# Mutating a minibinder against an iron-sulfur flavoprotein

A valine on a surface loop marked one end of the binding site on the target, an iron-sulfur flavoprotein from Clostridiaceae. Nearby ran a β-strand, which paired with the third strand of a 64-residue minibinder. All structures and effects on binding described here were computed, not measured.

Target sequence: MKVVAISCSPRVGGNCDKIIDRIITGILDGHKDAVVDKYKLSTMNINGCKACYSCKKGEGCIQKDDMQLLYGKLNDADLIIFASPIYMGHITGTGKNFMDRMFAYMKEHFEVTLPKGKKAIIVLTQGHQVESAYRRVADDLINFFNSYGIETVSQIIAAGLTLEVEDINKNVLEHAYRVGQKMVI

Starting binder, the initial lead: MEYLEHIITFAIGAEQSEEYRDRNPATPESKPRRSPEAAIRRGAAALGLDPDALFSITIRRVRR

1. The first mutant had serine in place of Glu37, which lay near the like charge of target Asp21, and tryptophan in place of Asp52, a loop residue touching target Val12. It was predicted to engage the target far less strongly than the starting design did. No reliable pose emerged, and neither mutation could be singled out.

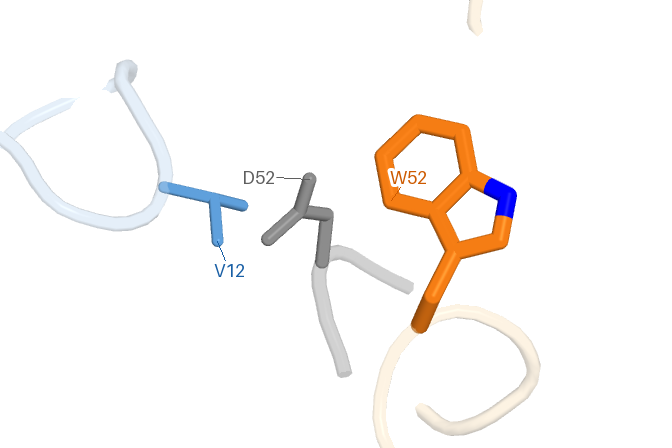
Tryptophan in place of Asp52 beside target Val12, with the old side chain gray, the new one orange and the target blue. Only one of the repeated predictions is pictured each time, with dashes for its possible hydrogen bonds; the text follows the consensus of the predictions, so the two can differ.

2. Valine replaced Ala14, which grazed target Leu69, and arginine replaced Ile57, whose backbone paired with target Lys38. This mutant was modelled as binding far less tightly than the current lead. Its placement was uncertain; arginine may have been repelled by the lysine, although valine could also have contributed.

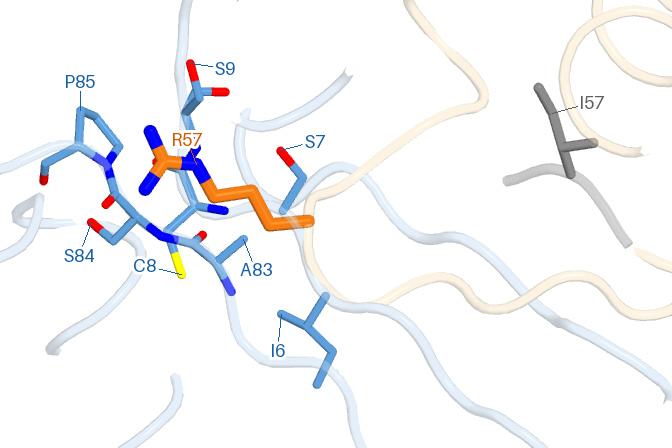
Arginine in place of Ile57, overlaid on the earlier pose, with target residues including Ser7, Cys8 and Ser84.

3. Tyrosine replaced Phe55, which rested against target Met44, Asp66 and Leu69, and glutamine replaced Ser56, which touched target Tyr39. The predicted effect on binding was strongly negative. No dependable complex resulted, possibly because the added hydroxyl suited the largely nonpolar patch poorly or glutamine crowded the strand.

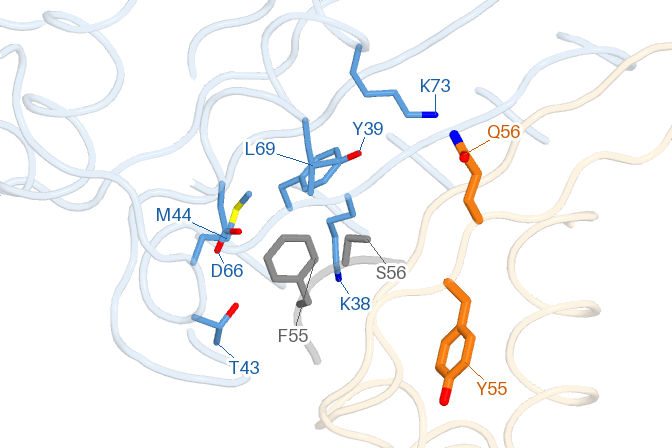
Tyr55 and Gln56 overlaid on the earlier pose, with target residues including Tyr39, Met44, Asp66 and Leu69.

4. This mutant carried isoleucine in place of Glu2 and phenylalanine in place of Tyr3, first-strand residues without lasting target contacts. It was predicted to engage the target more strongly and became the current lead. Neither new side chain held a contact, but binder Glu37 left target Asp21 and hydrogen-bonded to target Thr25. The benefit was presumably indirect, perhaps arising within the binder's fold.

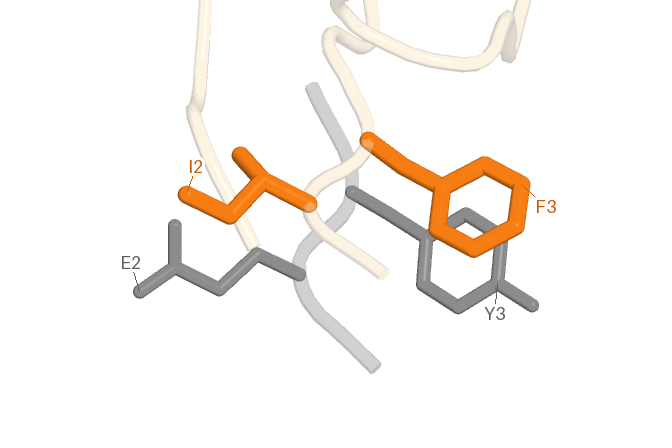
Isoleucine and phenylalanine in place of Glu2 and Tyr3, with no target residue near enough to draw.

5. Phenylalanine replaced Tyr20 in the second strand, and aspartate replaced Pro25 in a loop; neither original residue consistently touched the target. Predicted binding was tighter, and both mutations were kept. The two positions stayed off the interface, while binder Arg33 gained a backbone hydrogen bond to target Asp29, a salt bridge with target Glu174 and packing against target Tyr177. Contacts with target Thr25 and one with target Leu28 disappeared, suggesting that the binder had shifted.

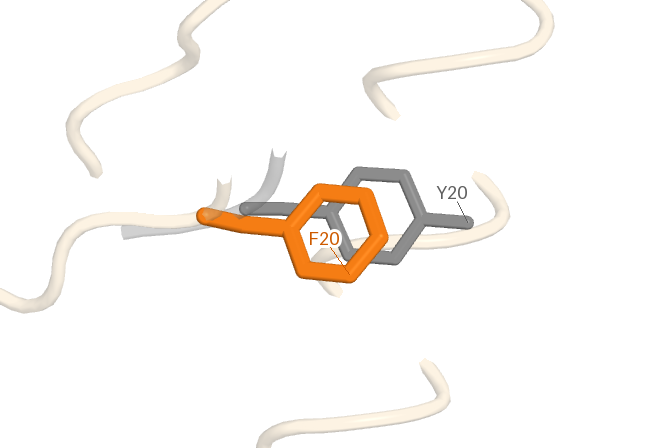
Phenylalanine in place of Tyr20, with no target residue nearby.

6. Glutamate replaced Asp52, beside target Val12, and lysine replaced Arg61, which touched target Leu28, hydrogen-bonded to its backbone and formed a salt bridge with target Asp29. The computed effect on binding was strongly negative. Both new residues kept their packing, and lysine kept the salt bridge, but the hydrogen bond and binder Arg33's contacts vanished. Charge alone may not have substituted for arginine's guanidinium group, though the longer acid at position 52 could share the blame.

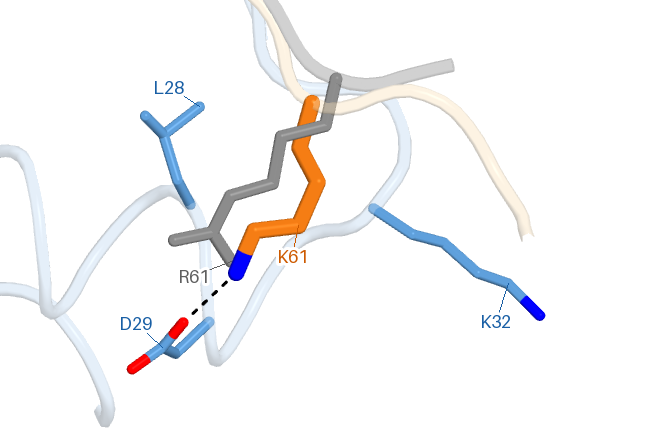
Lysine in place of Arg61, with target Leu28, Asp29 and Lys32.

7. Leucine replaced Phe55, which now paired with the backbone of target Lys40 and touched target Thr43, Met44 and Leu69. Arginine replaced Ile59, which paired with target Val36 and leaned on target Lys38. The mutant was expected to engage the target far less strongly than the current lead did. It could not be placed reliably; a lost aromatic surface and a positive charge near lysine were both plausible causes.

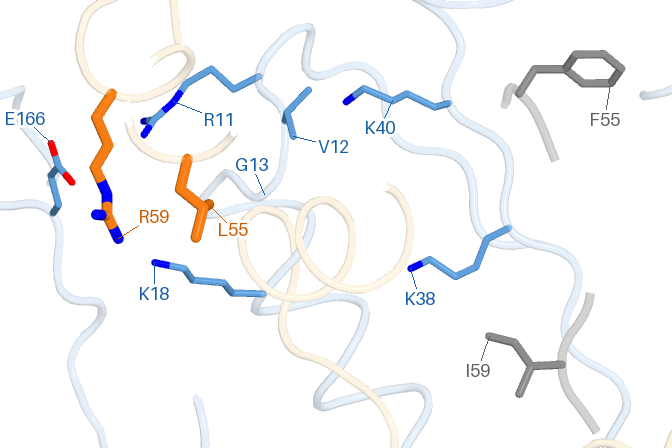
Leu55 and Arg59 overlaid on the earlier pose, with target residues including Val12, Lys38 and Lys40.

8. Leucine replaced Asp52, next to target Val12, and threonine replaced Leu54, whose backbone hydrogen-bonded to target Thr43. Modelled binding was far weaker than the current lead's. With no trustworthy pose, one could only suspect a distortion of the loop entering the paired strand.

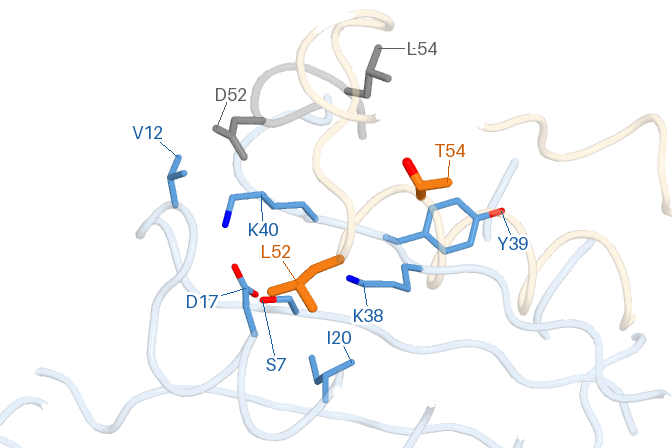
Leu52 and Thr54 overlaid on the earlier pose, with target residues including Val12, Tyr39 and Lys40.

9. Valine replaced Leu4, which brushed target Lys32, and leucine replaced Ile59, beside target Val36 and Lys38. The predicted effect on binding was strongly negative. Val4 made no lasting contact, and Leu59 kept the backbone pairing but touched target Leu28 instead of Lys38. Binder Arg33 also lost its contacts. Isoleucine's β-branching, which favors strands, may have mattered, although these contacts did not clearly explain so large a loss.

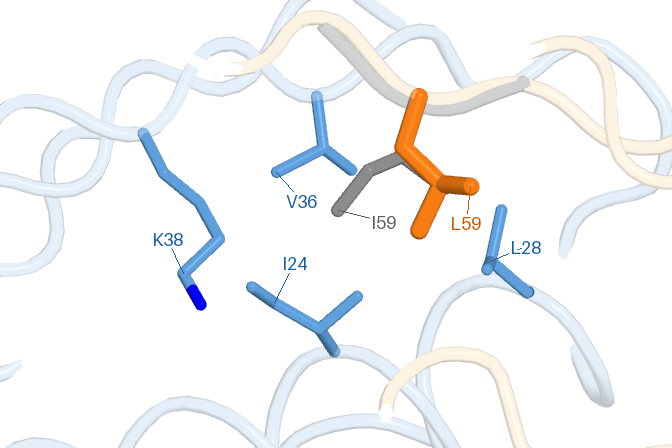
Leucine in place of Ile59, with target Ile24, Leu28, Val36 and Lys38.

10. Glycine replaced Ile12, a loop residue without steady target contacts; alanine replaced Pro32, which grazed target Asp29 and Tyr177; and aspartate replaced Ala53, which grazed target Thr43. This mutant was predicted to engage the target far more strongly and became the current lead. Of the new residues, only Asp53 touched the target, and lightly. In the binder's second helix, Pro36 met target Asp21, while Glu37 met target Gly13 and made a backbone hydrogen bond to target Asp21. Binder Arg33's contacts were lost, so they appeared dispensable. The helix had probably been reseated, but no single mutation could be credited.

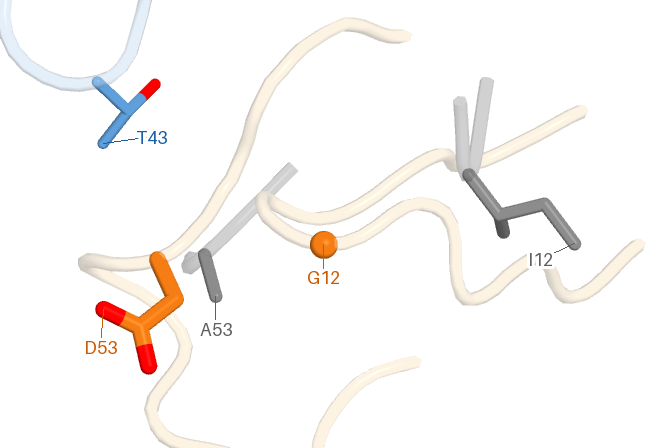
Aspartate in place of Ala53 and glycine in place of Ile12, with target Thr43.

11. Histidine replaced Glu19 in the second strand, and serine replaced Ala38 in the second helix, both off the interface. The mutant was modelled as binding about as tightly as the current lead, which was retained. Neither new residue found a target partner, which probably explained the tolerance.

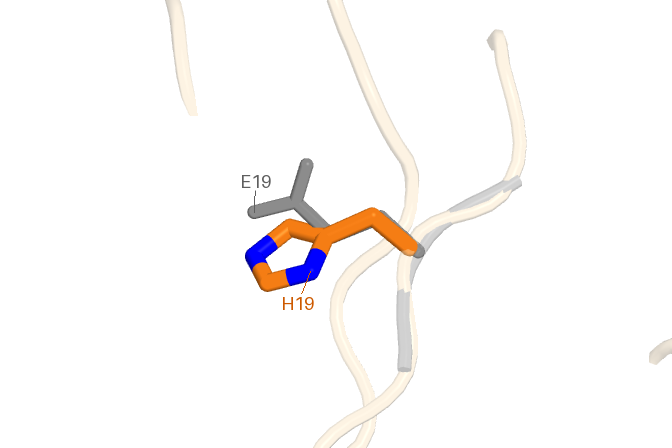
Histidine in place of Glu19, with no target residue nearby.

12. The next mutant had valine in place of Ser17 and aspartate in place of Asn24, strand and loop residues lacking persistent target contacts. The predicted effect on binding was neutral, and neither was kept. Contacts were unchanged, as expected of positions outside the interface.

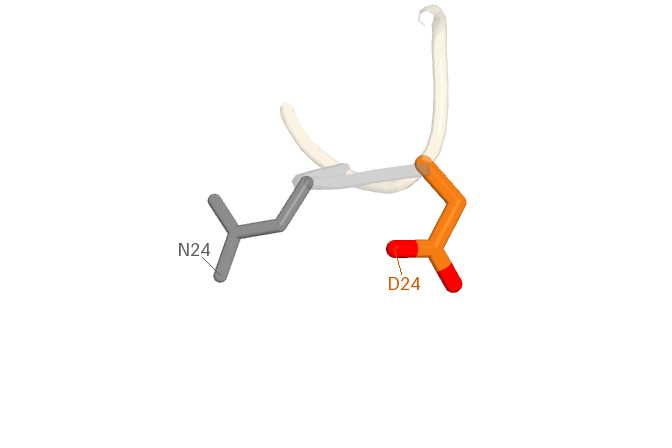
Aspartate in place of Asn24, with no target residue close enough to show.

13. Tryptophan replaced both Asp52 and Ile59. In the current lead, Asp52 formed a salt bridge with target Arg11 and hydrogen bonds with target Val12 and Lys40, while Ile59 touched target Leu28 and paired with target Val36. The mutant was predicted to engage the target less strongly. Trp52 lay against target Pro10, Arg11 and Val12, and Trp59 added target Ile24 and Lys38, but the salt bridge, the Val12 hydrogen bond and binder Glu37's bond to target Asp21 were gone. Broader packing apparently did not repay the lost polar interactions.

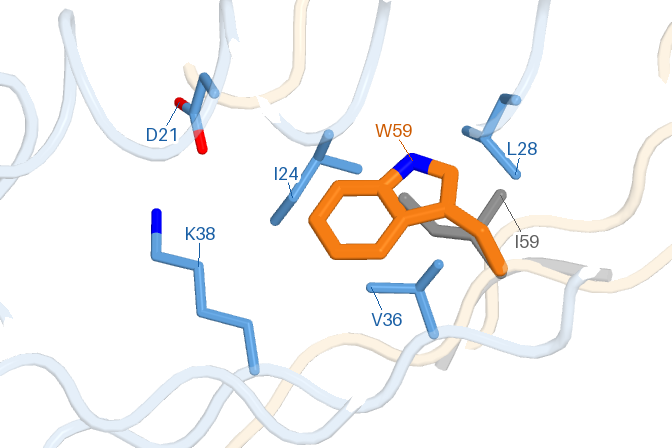
Tryptophan in place of Ile59, with target Asp21, Ile24, Leu28, Val36 and Lys38.

14. Glycine replaced Ala14, and glutamate replaced Pro28 in the first helix; neither held a target contact in the current lead. Computed binding was about as tight, and the lead stood. Glu28 formed a salt bridge with target Arg22, and binder Lys31 gained one with target Glu174. However, Glu28 also approached that same acid, and repulsion may have offset the gains.

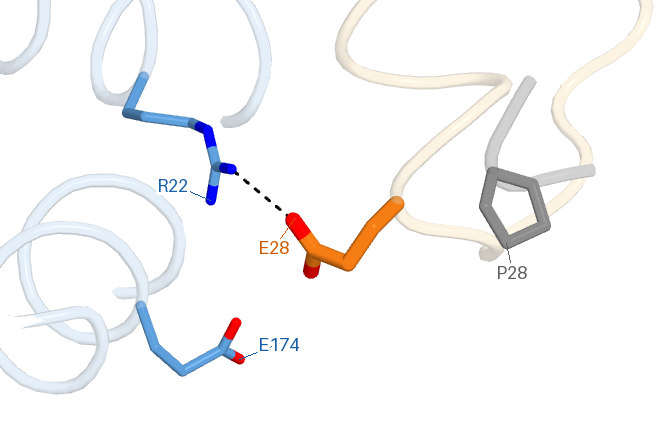
Glutamate in place of Pro28, with target Arg22 and Glu174.

15. Lysine replaced Pro36, which touched target Asp21; glutamine replaced Asp52, the partner of target Arg11; and aspartate replaced Ile57, which paired with and rested on target Lys38. The predicted effect on binding was strongly negative, and no reliable pose was found. Glutamine could not preserve the salt bridge, and aspartate suits strands poorly, so either might have outweighed the prospect of new charge pairs.

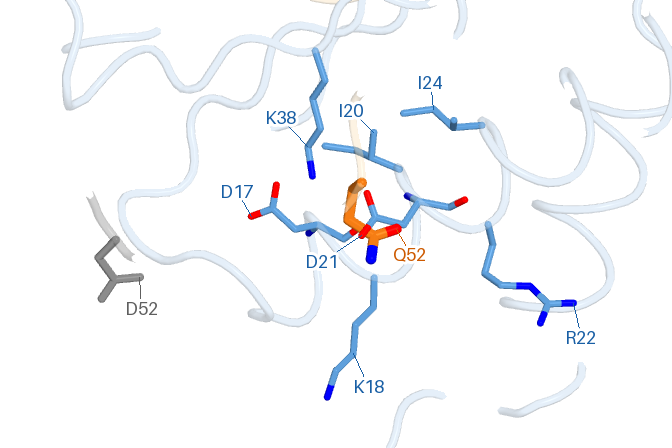
Glutamine in place of Asp52, overlaid on the earlier pose, with target residues including Asp17, Lys18 and Asp21.

The best design was mutant 10, predicted to bind far more strongly than the start. It carried Ile2, Phe3, Gly12, Phe20, Asp25, Ala32 and Asp53.

Final sequence: MIFLEHIITFAGGAEQSEEFRDRNDATPESKARRSPEAAIRRGAAALGLDPDDLFSITIRRVRR

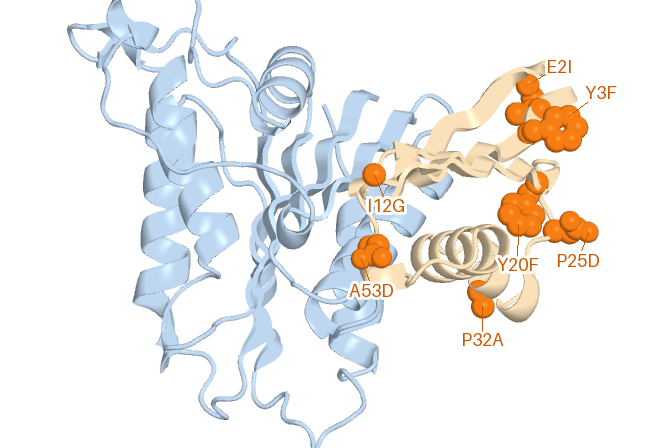
The final complex, with the target pale blue, the binder pale orange and the mutated side chains as orange spheres.

The predictions favored a binder strand paired with target Val36, Lys38 and Lys40. Along it, they preferred phenylalanine at 55 against target Met44 and Leu69, β-branched isoleucine at 57 and 59, and arginine at 61 reaching the backbone of target Leu28. In the preceding loop, they favored a short acid at 52 facing target Arg11 and leucine at 54 against target Val12. These preferences remained inferences, because no mutation was tested alone.

Every mutant that altered those positions lost predicted affinity, so charges at 57 or 59, added bulk at 52 or 59, and even conservative exchanges were best avoided. The predicted gains came from mutations at or beyond the edge of the interface that left these residues intact.